Designing a minibinder against an MmcQ/YjbR family protein

How can a small protein cover a surface that is both greasy and charged? The site on this MmcQ/YjbR family DNA-binding protein from Bacteroidota mixes aromatic rings with lysines, arginines and exposed backbone. Burying the rings is favorable, but any polar group buried with them gives up water and needs a new partner. All structures and outcomes here express a prediction model's judgment of the interface, and none comes from an experiment.

The target sequence: MDIEALRTYCLSLSPEVEEKFPFQKFRAARDVLVFYIGGHMFCYFDINDLSRVSMKCSEEEAILLREQYDCIGLPYNANKNFAKYWIGIDITRADDELIKRLIKGSLEIVGKKSITV

The starting minibinder: MSTVEELREARDRGELGGEAEKNPLVRAAVRVIERLQALGLDAEASRLESLAFIYYTLDDSSPDGSAPDAIREAEARVRAQIERGERAIRAA

Predicted complex (target, then binder):
């Protein structure tokens, strides 16, 4: 999957999906593109490095996915607590249907949390 | 032009930005980062950027309060690094 296919898929998930560069004032993170649903992040990555496209998942699933797939690891710029609920995927090596399933799963998790306020 | 090229140009024009700065603590951190960079204090600026990124993503990703201790710890680190940055600015 390339960056255009990734963007197209993220934007296709809902008409409410927004695409932003929220860290444009940061030197390191200025190139981090973020997709939002209901005002909350569900997918983000450095546009110059598709090896760690980051998305949310359950703590249990994050452990299992990292054990099962060589292309799945830590999210972009993570600490230990953050990495409990986020994964990073190398979309240049991963199966496209796996990528799509996990991105959609992230949107569903994040969308549910935005509703429960 | 390429998708990446269009996105970078939009960002450079100030489009697609400002979402993280809706968070008051991140906005305060950005102000200190900009002052540190203007004085050439890049190491201090970089530390504050890293902490502010982590705080924003933790706070944003847990709107229901599902990780309150981790969010409080990240917030405290940002506030402490802001104070250190402000001291470095005054000493410069």
């Amino acid at each position: 999957m390339d960056i255009e296919a990734l963007r197209t898929y993220c934007l296709s998930l809902s008409p409410e999906v927004e695409e932003k560069f929220p860290f444009q004032k940061f030197r390191a993170a200025r190139d981090v593109l973020v997709f939002y649903i209901g005002g909350h992040m569900f997918c983000y990555f450095d546009i110059n490095d598709l090896s760690r496209v980051s998305m949310k998942c359950s703590e249990e699933e994050a452990i299992l996915l990292r054990e099962q797939y060589d292309c799945i690891g830590l999210p972009y710029n993570a600490n230990k607590n953050f990495a409990k609920y986020w994964i990073g995927i190398d979309i240049t090596r991963a199966d496209d249907e796996l990528i799509k399933r996990l991105i959609k799963g992230s949107l569903e998790i994040v969308g549910k949390k935005s509703i429960t306020v | 032009m390429s998708t990446v090229e269009e996105l970078r140009e939009a960002r450079d024009r100030g489009e697609l930005g400002g979402e993280a700065e809706k968070n008051p603590l991140v906005r305060a951190a950005v102000r200190v980062i900009e002052r540190l960079q203007a004085l050439g204090l890049d190491a201090e600026a970089s530390r504050l950027e890293s902490l502010a990124f982590i705080y924003y993503t933790l706070d944003d990703s847990s709107p229901d309060g599902s990780a309150p201790d981790a969010i409080r710890e990240a917030e405290a680190r940002v506030r402490a690094q802001i104070e250190r940055g402000e001291r470095a600015i005054r000493a410069a």

The binder's first helix lies against target Ile3, Phe21 and Ile47, and the loop after it follows target Lys20 to Pro22. Its second helix meets target Lys25 to Arg27, while its third runs from target Phe26 across Met41 to Trp86. Every replacement is in the binder, and each variant is compared with the running best, initially this design.

1. With Glu19Asn, Glu34Ser and Ala52Leu together, predicted affinity falls sharply. Loop residue Glu19 lies against target Lys20, Pro22 and Tyr36, whereas the shorter asparagine only grazes Pro22. Serine at 34 gives up a salt bridge to target Lys25, and leucine at 52 loses alanine's contact with target Phe26. Binder Val30 and Ile33 also lose packing, so the grip on this target loop seems to loosen, though no single replacement can be blamed.

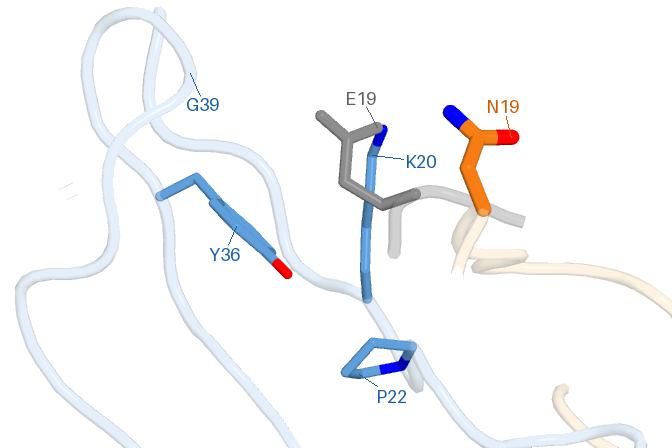
Glu19Asn beside target Lys20, Pro22, Tyr36 and Gly39, with the old side chain gray, the new one orange and target residues blue. Only one of the repeated predictions is pictured each time, with dashes for its possible hydrogen bonds; the text follows the consensus of the predictions, so the two can differ.

2. Ser61Leu, in the third helix, leaves predicted affinity about the same. Serine touches target Trp86 and makes a hydrogen bond involving backbone with target Lys56. Leucine rests against both but loses the bond, so added nonpolar contact may simply offset lost polar contact. The starting design stays.

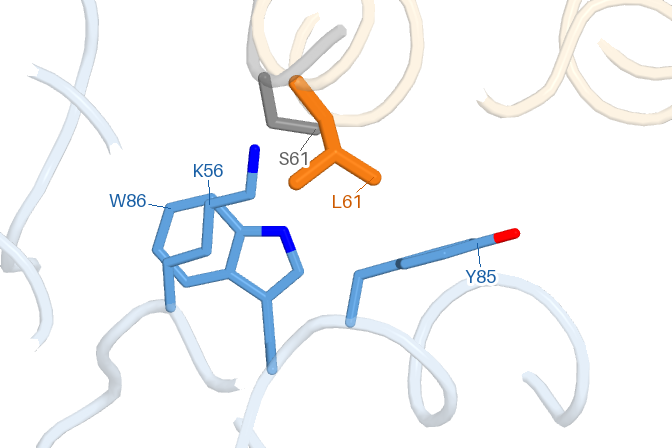
Ser61Leu with target Lys56, Tyr85 and Trp86.

3. Predicted affinity rises with Gly17Asn. This loop glycine hardly reaches target Phe21 and Gln24, while asparagine lies against Gln24 and hydrogen-bonds to it. Next door, binder Gly18 gains a backbone-to-backbone bond with target Phe21, which suggests that a better seated loop contributes alongside the new amide. This variant becomes the running best.

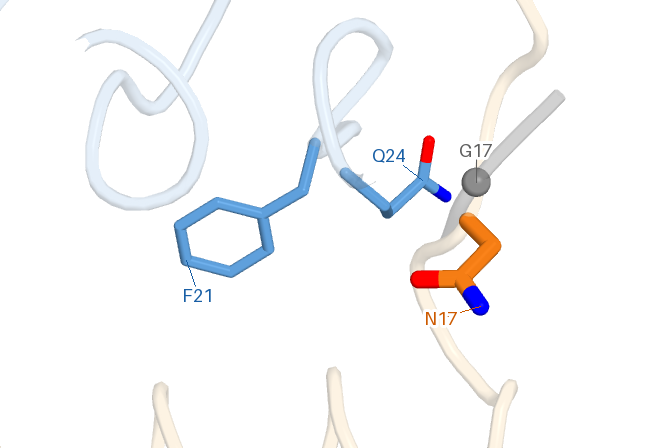
Gly17Asn with target Phe21 and Gln24.

4. Ala28Glu makes no appreciable difference to predicted affinity. Neither side chain at this second-helix position holds a lasting contact with the target, so the added charge presumably has no partner there. Ala28 is retained.

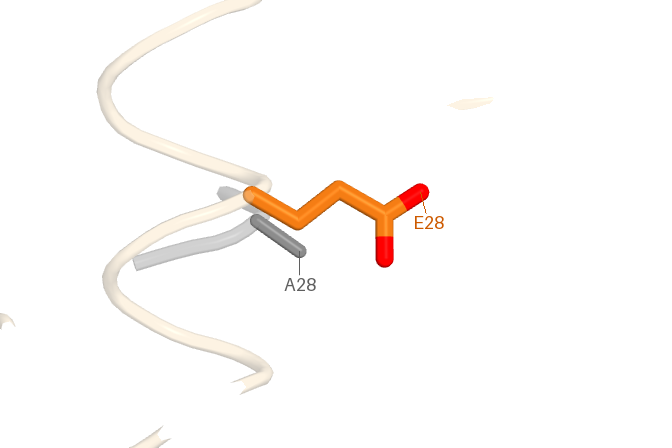
Ala28Glu, with no target residue near enough to draw.

5. Phe53Trp, Ile54Thr and Leu58Ile, all in the third helix, make predicted affinity fall. Phe53 sits among target Phe23, Ala29, Tyr44, Tyr76 and Asn77, and tryptophan additionally reaches Phe26 and Val32. Threonine at 54 trades packing against target Asn77 and Asn79 for a hydrogen bond to Asn77, while position 58 still touches target Phe82. Binder Glu49 and Ala20 lose bonds to the target backbone, perhaps because the larger ring displaces the binder, but the replacements cannot be separated.

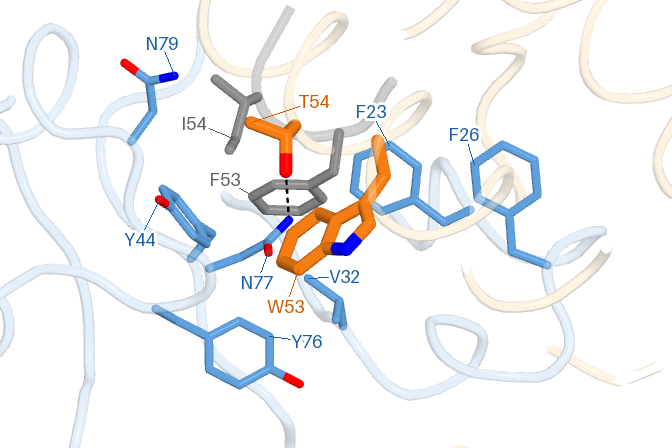
Phe53Trp and Ile54Thr with target Phe23, Phe26, Val32, Tyr44, Tyr76, Asn77 and Asn79.

6. Predicted affinity falls with Gly18Asp. The glycine's backbone hydrogen-bonds to target Phe21 and Gln24, whereas aspartate merely brushes these residues and Pro22. Glycine can adopt conformations that are awkward for other residues, and this loop may use that freedom to align with the target's main chain. Gly18 stays.

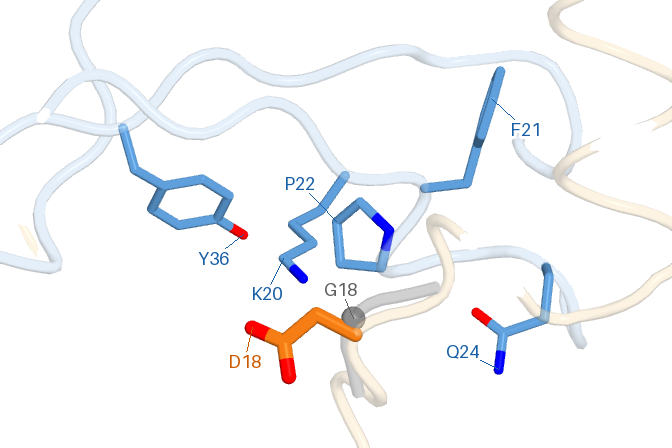
Gly18Asp with target Lys20, Phe21, Pro22, Gln24 and Tyr36.

7. When Gln37Glu, Asp60Glu and Ala74Glu come together, predicted affinity rises. In the second helix, Glu37 adds a salt bridge to its contact with target Arg27. Glu60 remains against target Met41, now bonding to it backbone to backbone. In the fourth helix, Glu74 hydrogen-bonds to target Asn79 and Asn81, where alanine has no steady contact. Carboxylates suit these hydrogen-bond donors, though the credit belongs to the set, which enters the running best.

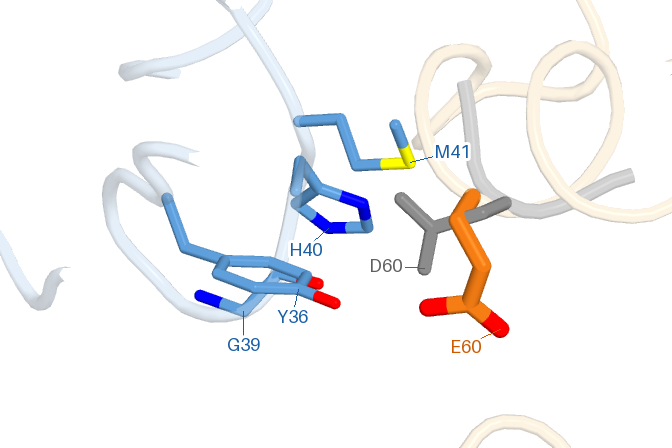
Asp60Glu with target Tyr36, Gly39, His40 and Met41.

8. Glu19Thr, Ala20Gly and Arg77Lys bring a large fall in predicted affinity. Positions 19 and 77 have only glancing contacts before and after. Loop residue Ala20, however, nestles against target Pro22 and Phe23 and shares a backbone hydrogen bond with Pro22, all of which glycine largely gives up. Binder Tyr56 also loses its bond to target Tyr36. A missing methyl and a floppier loop are a plausible cause, although Ala20Gly is not tested alone.

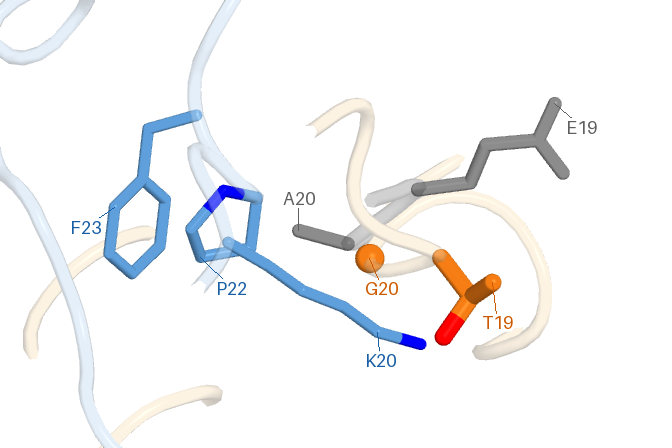
Ala20Gly and Glu19Thr with target Lys20, Pro22 and Phe23.

9. Predicted affinity holds steady with Ser66Leu. This serine, in the loop after the third helix, only skims target Lys56, and leucine finds no stable partner. A nonpolar side chain apparently gains nothing without a surface to bury against, and Ser66 remains.

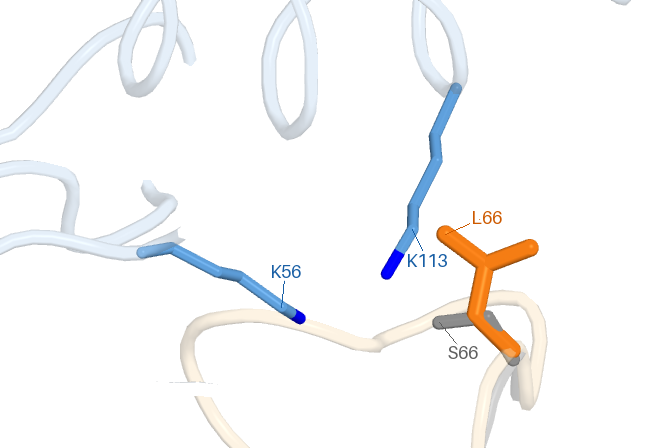
Ser66Leu with target Lys56 and Lys113.

10. Combining Leu16Tyr, Ile33Ala and Glu74Arg makes predicted affinity fall steeply. Tyrosine reaches target Lys20 but loses leucine's backbone pairing with target Phe21. Alanine is too short to keep isoleucine's contact with target Phe26, and arginine gives up the hydrogen bonds to target Asn79 and Asn81. Separate parts of the interface suffer at once, so any of these changes could be responsible.

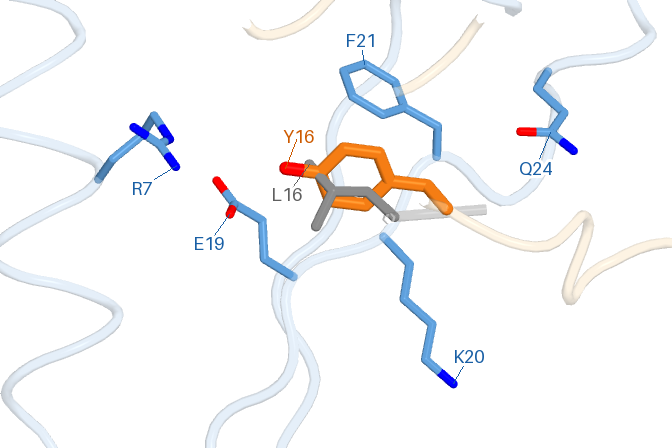
Leu16Tyr with target Arg7, Glu19, Lys20, Phe21 and Gln24.

11. Phe53Met leaves predicted affinity essentially level. Methionine keeps contact with target Phe23, Ala29 and Asn77, and gains Phe26 while losing Tyr44 and Tyr76. A flexible nonpolar chain seems able to substitute for the ring here. Binder Glu49 loses its bond to the backbone of target Ala29, as in variant 5, so that loss alone hardly explains the earlier fall. Phe53 is kept.

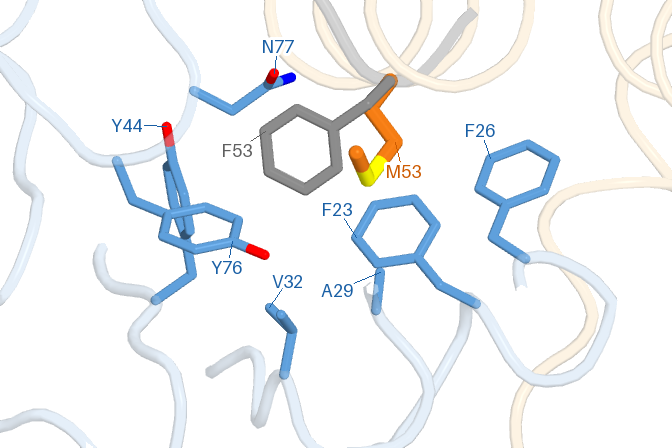
Phe53Met with target Phe23, Phe26, Ala29, Val32, Tyr44, Tyr76 and Asn77.

12. Reverting one earlier replacement with Glu37Gln produces no clear shift in predicted affinity. Glutamine still lies against target Arg27, without the salt bridge. That bridge therefore appears dispensable, and the gain in variant 7 more likely comes from position 60, position 74 or both. The running best keeps Glu37.

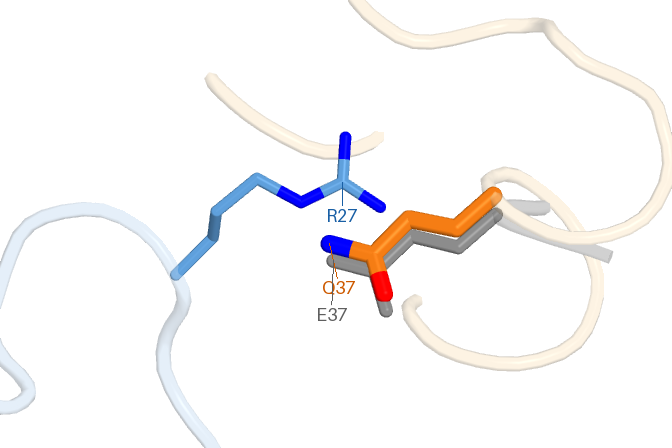
Glu37Gln with target Arg27.

13. With Leu16Phe, Asn17Gly and Gly18Asp, predicted affinity is about unchanged. Phenylalanine adds contact with target Lys20 but loses leucine's backbone bond to target Phe21. Gly17 now supplies the bond to Phe21 that Gly18 gives up, and Asp18 takes over the contact with target Gln24. The glycine's role seems to move along by one residue, which could explain why Asp18 is tolerated here but not in variant 6. The existing loop is retained.

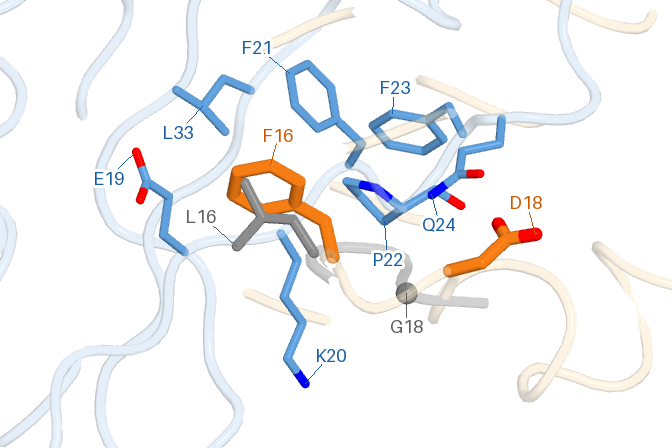
Leu16Phe and Gly18Asp with target Glu19, Lys20, Phe21, Pro22, Phe23, Gln24 and Leu33.

14. Predicted affinity neither rises nor falls noticeably with Val30Ile. Both branched side chains meet target Lys25 and Phe26 from the second helix. The extra carbon finds no new partner, so valine appears sufficient and stays.

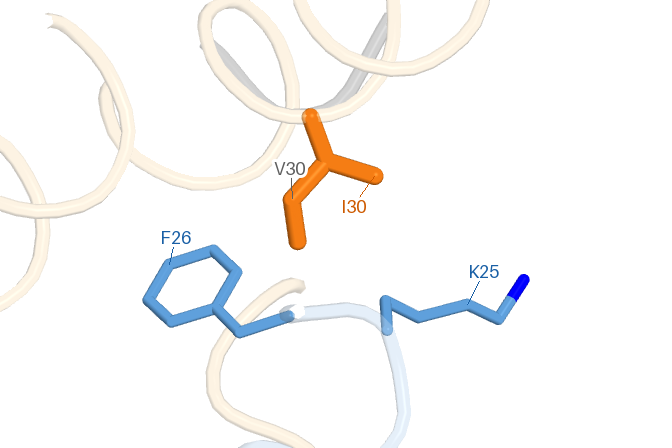
Val30Ile with target Lys25 and Phe26.

15. Ser61Leu is tried again on the present running best, and predicted affinity falls. Serine now hydrogen-bonds to target Trp86 as well as Lys56. Leucine touches both, plus target Tyr85, but makes neither bond, and neighboring Glu60 loses its backbone pairing with target Met41. Having more polar contact to lose may be why a replacement that is neutral in variant 2 is costly here.

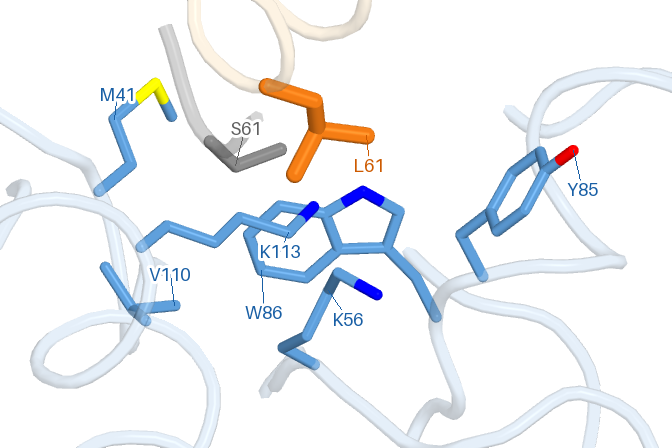
Ser61Leu with target Met41, Lys56, Tyr85, Trp86, Val110 and Lys113.

16. Glu60Asn makes predicted affinity rise. Like glutamate, this third-helix asparagine lies against target Met41 and hydrogen-bonds with target His40, but it also packs against His40 and bonds to the backbones of target Gly39 and Met41. An amide can both donate and accept hydrogen bonds and costs less to bury than a carboxylate, which probably suits this exposed main chain. Asn60 joins the running best.

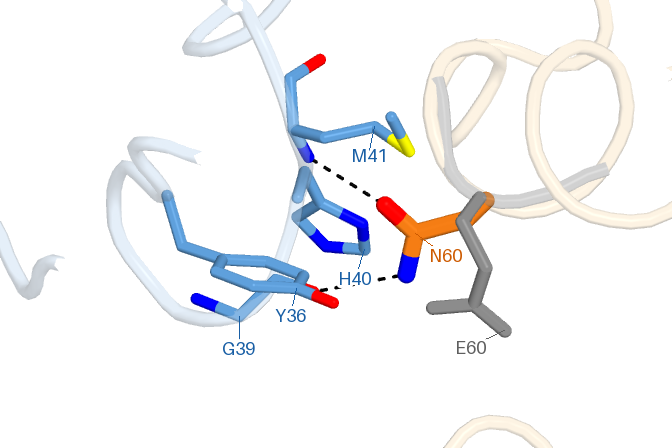
Glu60Asn with target Tyr36, Gly39, His40 and Met41.

17. Predicted affinity falls a long way with Gly18Gln, Glu19Thr and Tyr56Trp. Glutamine reaches target Lys20, Pro22 and Tyr36 but loses glycine's backbone pairing with target Phe21, and threonine loses even a faint contact with Pro22. Tryptophan keeps tyrosine's packing on target Phe23 and Met41 but lacks the hydroxyl that bonds to Tyr36. Binder Ala20 also loses its backbone bond to target Pro22, so new side-chain contacts seem a poor exchange for an aligned loop, whichever replacement is responsible.

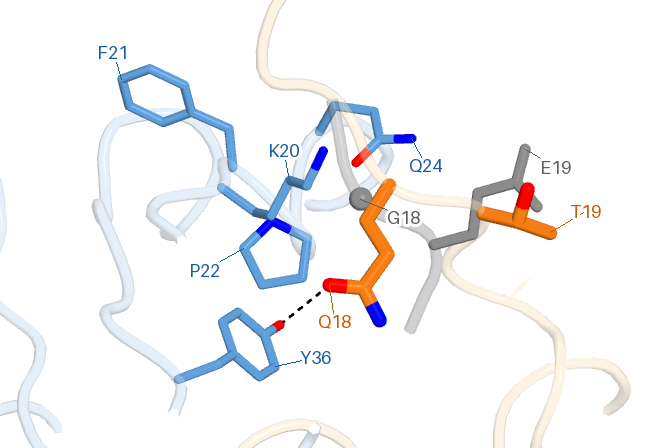
Gly18Gln and Glu19Thr with target Lys20, Phe21, Pro22, Gln24 and Tyr36.

The best design overall is variant 16, which differs from the start by Gly17Asn, Gln37Glu, Asp60Asn and Ala74Glu. Its predicted affinity is far higher, and its interface is modelled with confidence.

The final sequence: MSTVEELREARDRGELNGEAEKNPLVRAAVRVIERLEALGLDAEASRLESLAFIYYTLDNSSPDGSAPDAIREEEARVRAQIERGERAIRAA

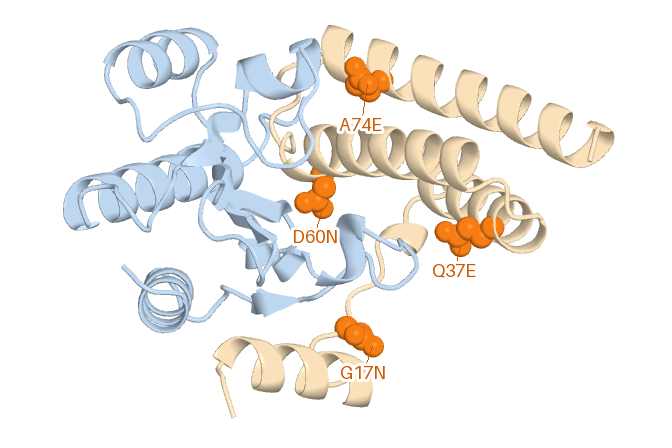
The final complex, with the target pale blue, the binder pale orange and side chains that differ from the start as orange spheres.

The predictions favor a binder that pairs with this target's exposed backbone while covering its aromatic rings. Along target Phe21 to Gln24, they favor a loop with asparagine at 17, glycine at 18 and alanine at 20, although a rearranged loop with glycine at 17 does about as well. Near target Gly39 to Met41, the neutral amide of Asn60 is preferred to glutamate, with a small polar Ser61 beside target Lys56 and Trp86.

The modelled nonpolar core uses binder Val30, Ile33 and Ala52 against target Phe26, phenylalanine or methionine at 53 against target Phe23, and Tyr56 to combine packing with a bond to target Tyr36. At the edges, binder Glu34 meets target Lys25, Glu74 meets target Asn79 and Asn81, and position 37 can be charged or neutral. The predictions argue against disrupting the loop's backbone bonds or trading polar bonds for bulk. Every variant that replaces binder Glu19 also loses much predicted affinity, but always alongside other replacements, so its own role remains open.